# Fitting a minibinder to a Listeria DUF7674 protein

The surface in question is a broad, mostly helical face of a DUF7674 family protein from Listeria, where aromatic and aliphatic side chains lie beside a cluster of glutamates. A 75-residue minibinder covers it with three helices and a loop.

Target sequence: MELHYETINLTVDEIFPEINKYTKSSEQKKLSAELGDSPYFYFPALWMLLNLTLTEKDFNNTLRDRIFTFMEEMAISEDKRVVELVTVEMLEPIFGLDFETYQEVTKKFLLSHVKRFIKSKKSFLKSQIIYYDLINQLF

Starting binder: MLDKKDKKQAEKIMKFFVNEFKDEVKFPNVNPEFSKTNTLRKAEKALKSAGYDEETIKELVKEQFIILEEIIKKL

Backbone model:
Amino acid sequence: MELHYETINLTVDEIFPEINKYTKSSEQKKLSAELGDSPYFYFPALWMLLNLTLTEKDFNNTLRDRIFTFMEEMAISEDKRVVELVTVEMLEPIFGLDFETYQEVTKKFLLSHVKRFIKSKKSFLKSQIIYYDLINQLF
Amino acid sequence: MLDKKDKKQAEKIMKFFVNEFKDEVKFPNVNPEFSKTNTLRKAEKALKSAGYDEETIKELVKEQFIILEEIIKKL
Repeated sequence: MELHYETINLTVDEIFPEINKYTKSSEQKKLSAELGDSPYFYFPALWMLLNLTLTEKDFNNTLRDRIFTFMEEMAISEDKRVVELVTVEMLEPIFGLDFETYQEVTKKFLLSHVKRFIKSKKSFLKSQIIYYDLINQLF
Repeated sequence: MLDKKDKKQAEKIMKFFVNEFKDEVKFPNVNPEFSKTNTLRKAEKALKSAGYDEETIKELVKEQFIILEEIIKKL
């Protein structure tokens, strides 16, 4: 799939109408509409939808798999802004999942490019925790 | 330096990510410390994409860090 930063929100709306079906993702989407067109305001709704598919066993395995497929397609995009978007909004948050969920995601649901990215980047997120703690102490 | 309109928009953006954080930490499968860091990175990138300069972004992110820490205390 050819993905472009300027139209990614429209693509998500077309592919994932399920955002509007569930309270958590639909409420997040409503809040983003007040801010503007940046995908960084919109993608928290897709992350909420993914979280729903990971929290409840057998909730909607087809939707879960479609979201992980879309994340892989974003991660291999030629548009570097799309790669950065999925990295910050969908991939880095995987490190915030509890250990059992993290293992399941990394073993079963990640596709090849994202799987290699996740395996290589755990130390990066720990460094970001330290960075934000240091900024707070300096002030 | 932000003018009045840009300050109001930046506050809306920061509040949006605080609300996203509040909803995210309600999921039982989420670690709040990592979620705080992820939220700060999302807000930083959103502000950068909206054209804010690096010094302004650092100040706003520091303010958000304090707010997110207070939310974690109440969990």

All structures and outcomes here come from computational prediction, not from measurement. Each variant is built on and compared with the baseline, the best design so far, which is initially the starting binder.

## 1. Phe27 to Ser, Pro28 to Val, Leu40 to Ile

Problem: Do these substitutions give the binder better predicted affinity than the baseline has?

Solution: No, about equal. The binder's loop residue Phe27 rests against target Lys24, Met48, Asn51, Leu52 and Thr55, whereas serine only grazes Asn51 and Thr55. Val28 gives up target Thr55, and Ile40 loses target Tyr132. The contacts do not explain why these losses are tolerated. The baseline stays.

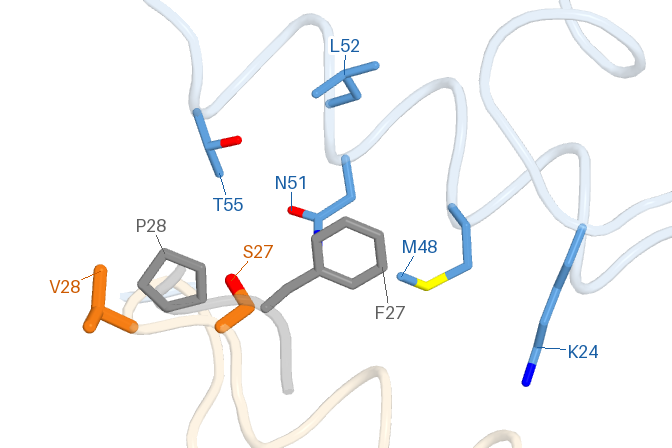
Phe27 to Ser and Pro28 to Val, with old side chains gray, new ones orange, and target Lys24, Met48, Asn51, Leu52 and Thr55 blue. Throughout, dashed lines are the polar contacts of just the one model drawn; the text follows the consensus of the predictions, so the two can differ.

## 2. Asn38 to Asp

Problem: Is the Asn38 to Asp variant worth pursuing for binding?

Solution: Not for binding, which is predicted to be unchanged. Either side chain on binder helix 2 touches target Pro93, but aspartate puts negative charge near target Glu92. A new salt bridge from binder Lys12 to target Glu34 may offset the repulsion. Asn38 stays.

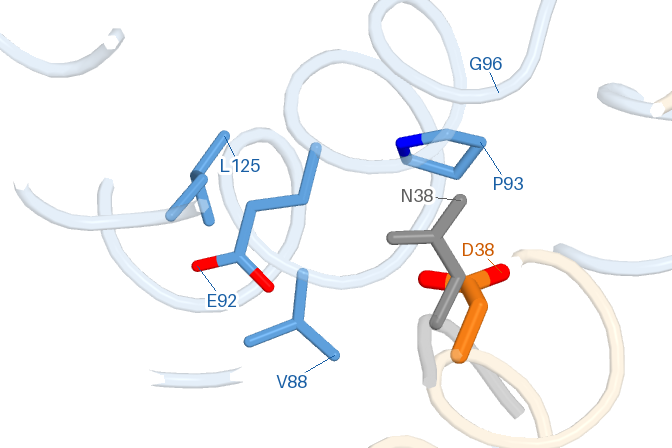
Asn38 to Asp, beside target Glu92 and Pro93.

## 3. Glu24 to Lys, Lys45 to Arg, Phe65 to Tyr

Problem: Would this variant bind more weakly than the baseline, or more strongly?

Solution: More weakly, by prediction. Binder residue 24 trades a hydrogen bond to target Trp47 for packing. Arg45 keeps the salt bridge to target Glu84 but loses Val88, and Tyr65 keeps target Asn136 but loses Tyr132. Any of these losses could contribute, and none of the substitutions is kept.

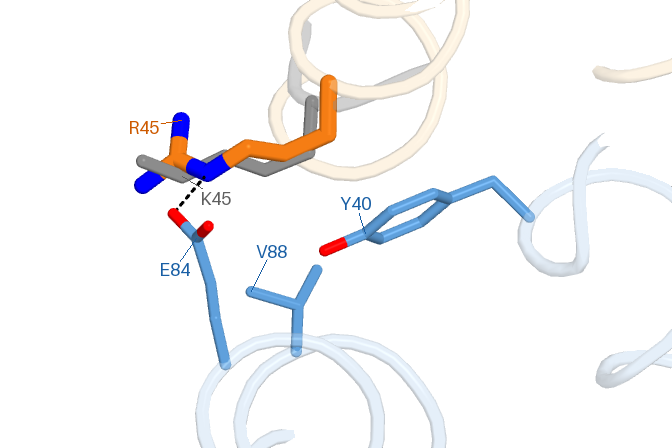
Lys45 to Arg, with target Tyr40, Glu84 and Val88.

## 4. Lys42 to Met

Problem: Does Lys42 to Met compromise binding relative to the baseline?

Solution: No, it is predicted to match it. On binder helix 2, Lys42 touches target Val88 and forms a salt bridge with Glu89. Neutral methionine retains only packing against Glu89. The bridge seems dispensable, though gains elsewhere, including binder Lys12 pairing with target Glu34, may compensate. Lys42 remains.

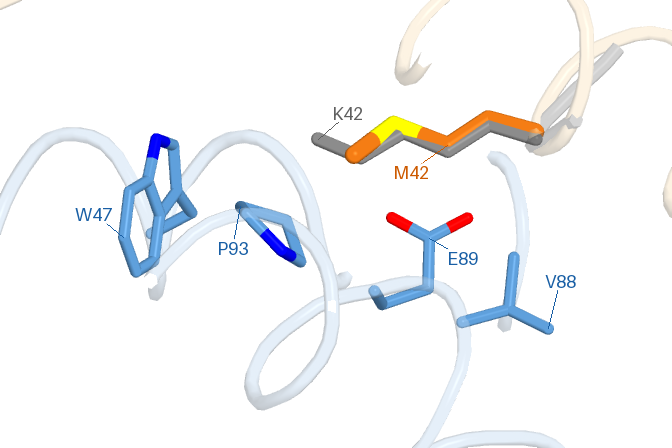
Lys42 to Met, near target Val88 and Glu89.

## 5. Phe16 to Glu, Arg41 to Glu, Glu44 to Asp

Problem: Do these substitutions give better affinity than the baseline has?

Solution: No, poorer predicted affinity. On binder helix 1, Phe16 covers a patch including target Leu31, Leu35, Phe41 and Pro44; glutamate keeps only Leu31 and sits near target Glu27. On helix 2, Glu41 faces target Glu92 with a like charge where arginine makes a salt bridge. Asp44 preserves the hydrogen bond to target Tyr132. Lost packing and repulsion are plausible causes, but cannot be separated. The variant is dropped.

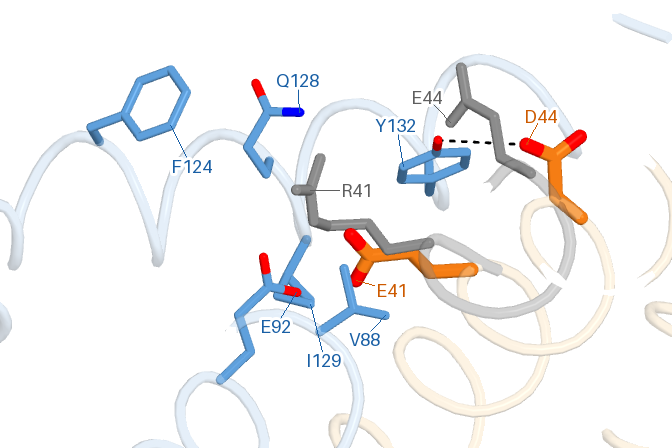
Arg41 to Glu and Glu44 to Asp, with target Glu92, Gln128 and Tyr132.

## 6. Phe17 to Arg

Problem: Is the Phe17 to Arg variant worth pursuing for binding?

Solution: No, it is predicted to bind worse. Phe17, on binder helix 1, lies against target Phe41. Arginine instead hydrogen-bonds to the backbone of target Tyr40 and pairs with Glu89. These polar gains probably fail to repay the lost aromatic contact and the cost of drawing a charge out of water. Phe17 stays.

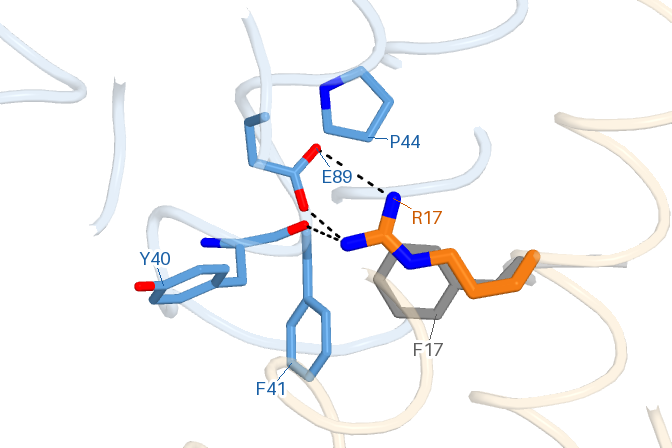
Phe17 to Arg, among target Tyr40, Phe41, Pro44 and Glu89.

## 7. Lys42 to His

Problem: Would the Lys42 to His variant bind more weakly than the baseline, or more strongly?

Solution: Probably neither; the predictions are roughly equal. Histidine loses the salt bridge but still touches target Val88 and Glu89, and hydrogen-bonds to the Val88 backbone. Like methionine, it suggests that this position can do without a positive charge. The baseline is unchanged.

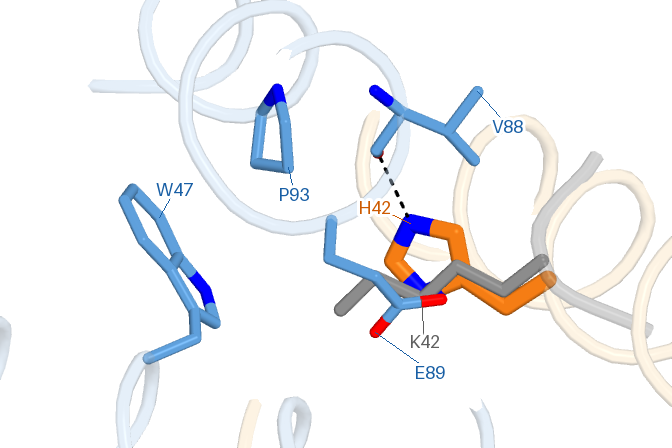
Lys42 to His, with target Trp47, Val88, Glu89 and Pro93.

## 8. Lys62 to Glu

Problem: Does Lys62 to Glu compromise binding?

Solution: No, computed binding matches the baseline. From binder helix 3, Lys62 reaches target Ile135 and Phe139, hydrogen-bonding to the latter's backbone. Glutamate makes no lasting contact, so this hold on the target's C-terminal end appears to matter little. The substitution is not carried forward.

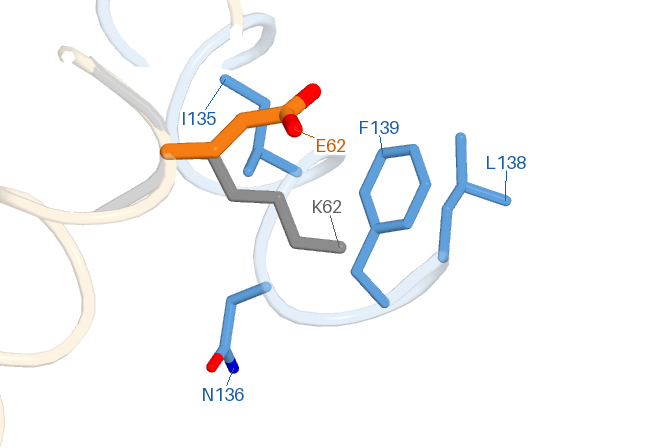
Lys62 to Glu, with target Ile135, Asn136 and Phe139.

## 9. Pro28 to Val

Problem: Does Pro28 to Val alone give better affinity than the baseline has?

Solution: No, about equal predicted affinity. Proline in the binder loop leans on target Thr55, while valine brushes target Gly96, Leu97 and Asp98. Binder Phe27 loses target Met48 and Leu52, but binder Phe34 gains target Lys122 and Lys126, perhaps an even exchange. Pro28 remains.

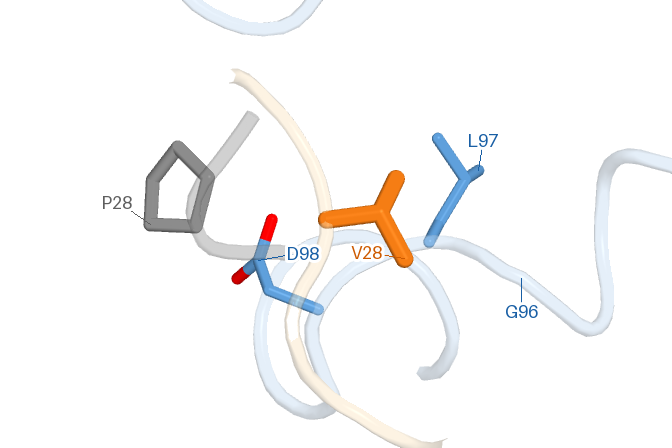
Pro28 to Val, with the old binder overlaid on the new pose, near target Gly96, Leu97 and Asp98.

## 10. Lys26 to Arg, Arg41 to Val, Ile66 to Pro

Problem: Is this variant worth pursuing for binding?

Solution: No, it is expected to bind worse. Short, neutral Val41 keeps target Tyr132 but loses the Glu92 salt bridge, the Gln128 hydrogen bond and contact with Phe124. Binder residues 26 and 66 lose only glancing contacts, although proline could also distort helix 3. Losing Arg41 is again a suspect, without being isolated. The baseline stands.

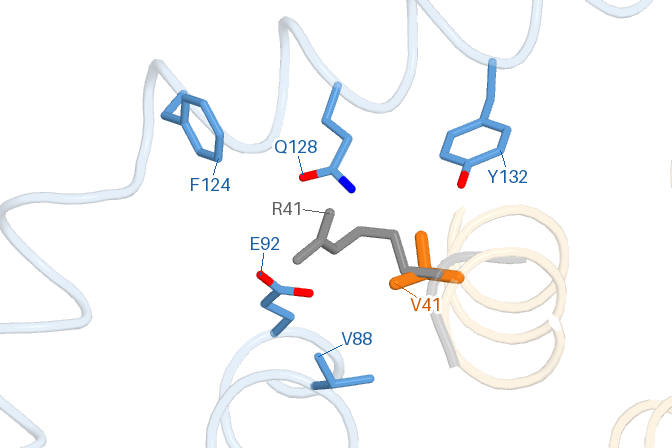
Arg41 to Val, with target Glu92, Phe124, Gln128 and Tyr132.

## 11. Ile13 to Tyr

Problem: Would the Ile13 to Tyr variant bind more weakly than the baseline, or more strongly?

Solution: Probably neither; modelled binding is roughly equal. On binder helix 1, tyrosine keeps isoleucine's contact with target Phe41 and also reaches Leu35. There seems to be room for a ring, but no net reward for it. Ile13 stays.

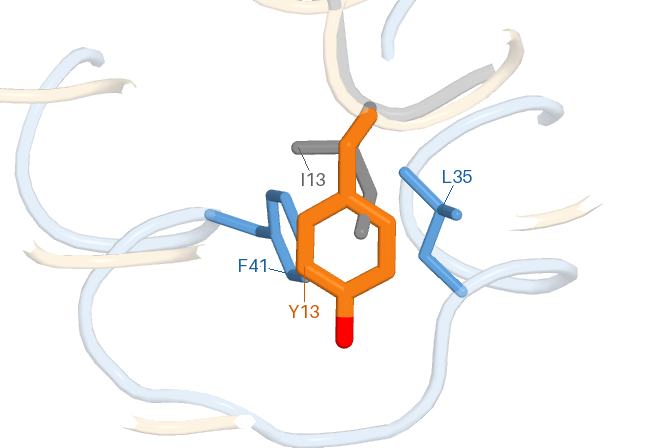
Ile13 to Tyr, beside target Leu35 and Phe41.

## 12. Glu33 to Tyr, Lys62 to Asn, Phe65 to Leu

Problem: Do these substitutions compromise binding?

Solution: No, the prediction matches the baseline. Binder residue 33 has no persistent target contact in either form. Asn62 lets go of target Ile135 and Phe139, and Leu65 only skims target Ile135 and Asn136, where phenylalanine sits against Tyr132 and Asn136. Helix 3 again looks like a minor contributor. Nothing is carried forward.

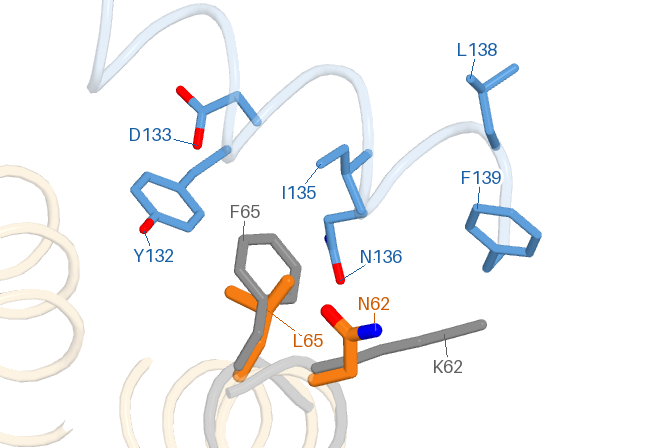
Lys62 to Asn and Phe65 to Leu, with target Tyr132, Ile135, Asn136 and Phe139.

## 13. Ser35 to Thr

Problem: Does Ser35 to Thr give better affinity than the baseline has?

Solution: Yes, better predicted affinity. Ser35, on binder helix 2, has no stable partner, while threonine lightly touches target Gly96. Binder Asn29 also gains a hydrogen bond to target Asn51, but that bond appears in variants 3 and 8 without improvement. The added methyl group may steady the local structure; the contacts alone explain little. Thr35 joins the baseline.

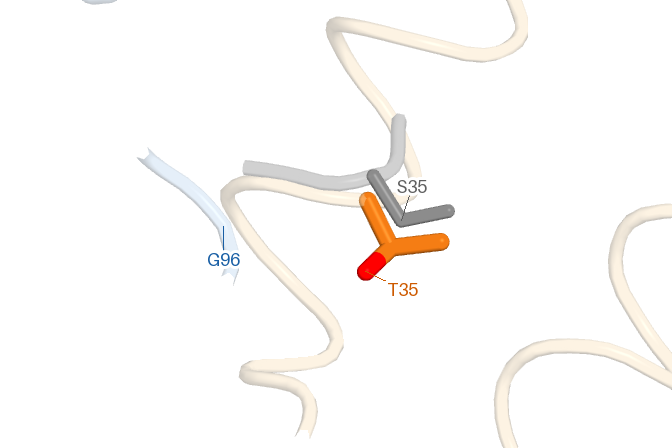
Ser35 to Thr, next to target Gly96.

## 14. Glu20 to His, Asn31 to Ile, Ala50 to Gln

Problem: Is this variant worth pursuing for binding?

Solution: Yes, it is predicted to bind better than the Thr35 baseline. His20 on binder helix 1 keeps target Pro44 and adds Met48. Ile31 in the loop preserves the backbone hydrogen bond to target Gly96 and settles against Leu97 and Asp98. Gln50 on helix 2 reaches target Phe41, which alanine does not. Broader packing probably helps, though no single substitution can be credited. All three join the baseline.

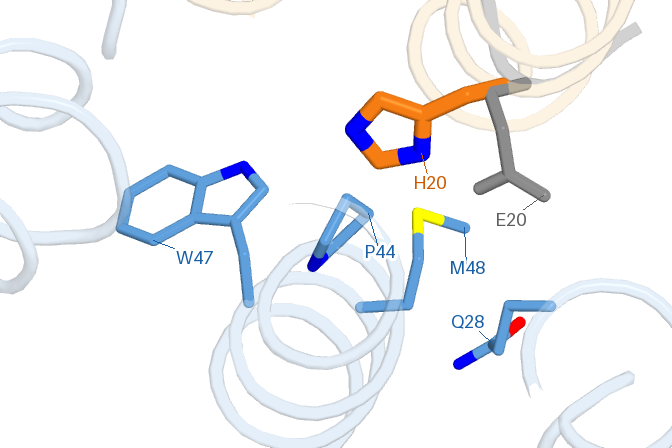
Glu20 to His, with target Gln28, Pro44, Trp47 and Met48.

## 15. Asp23 to Ile

Problem: Would the Asp23 to Ile variant bind more weakly than the baseline, or more strongly?

Solution: More weakly, the prediction suggests. In this baseline, Asp23 on binder helix 1 forms a salt bridge with target Lys24. Isoleucine exchanges it for contact with target Met48, which binder Phe27 meanwhile loses. The new packing apparently cannot replace the charge pair. Asp23 is retained.

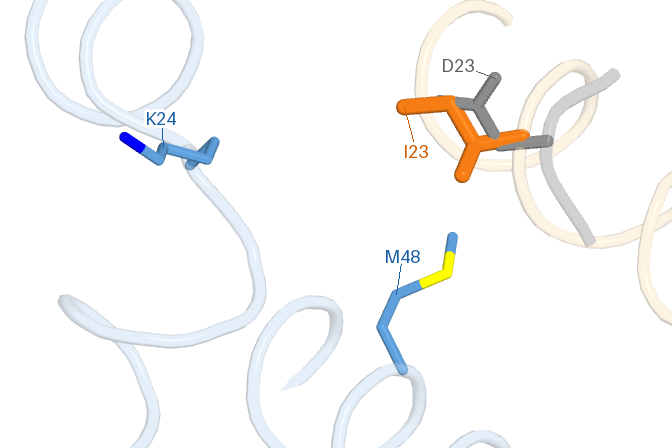
Asp23 to Ile, with target Lys24 and Met48.

## 16. Asn38 to Asp

Problem: Does Asn38 to Asp compromise binding relative to the current baseline?

Solution: Yes, it is predicted to. As in variant 2, aspartate touches target Pro93 and approaches the like-charged Glu92. This time binder Asn29, Thr37 and Arg41 lose target Asn51, Leu125 and Phe124, respectively. The cost of the repulsion may therefore depend on how the surrounding interface adjusts. Asn38 stays.

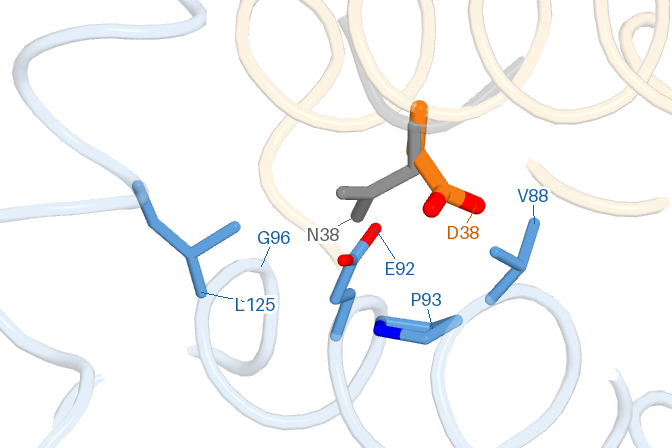
Asn38 to Asp, with target Glu92, Pro93 and Leu125.

## What this target wants

The best design is variant 14, which carries Glu20 to His, Asn31 to Ile, Ser35 to Thr and Ala50 to Gln. It is predicted to bind far better than the starting binder, with a confidently modelled interface.

Final binder: MLDKKDKKQAEKIMKFFVNHFKDEVKFPNVIPEFTKTNTLRKAEKALKSQGYDEETIKELVKEQFIILEEIIKKL

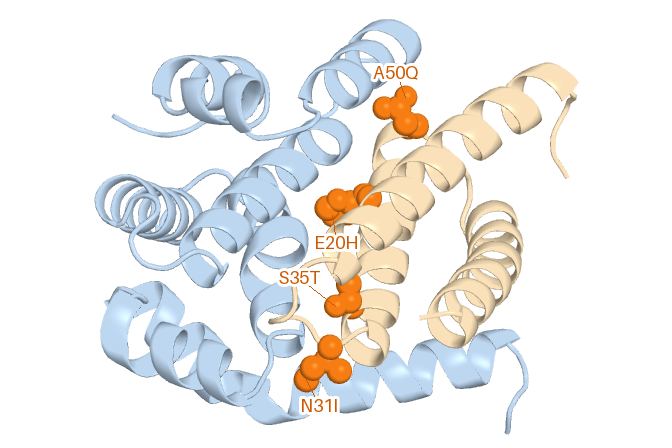
The final complex, with the target pale blue, the binder pale orange and the substituted side chains as orange spheres.

The predictions favor nonpolar cover for the target patch around Phe41 and Pro44, supplied by binder Phe16, Phe17 and either isoleucine or tyrosine at position 13. They also favor threonine at binder position 35 and, as a group, the added packing of His20, Ile31 and Gln50. The binder loop lies along target Gly96 to Asp98, held by backbone hydrogen bonds from residues 29 and 31.

For charge, the favored design pairs binder Asp23 with target Lys24, binder Arg41 with target Glu92, and binder Lys45 with target Glu84. The support for Arg41 and Lys45 comes only from combined substitutions. Binder positions 27, 28, 40, 42 and 62 appear more forgiving.

The predictions argue against arginine at binder position 17, isoleucine at 23 and, less certainly, an acid at 16 or a short side chain at 41. They also favor keeping negative charge at binder positions 38 and 41 away from target Glu92, since a mismatch tolerated in one design can become costly in another.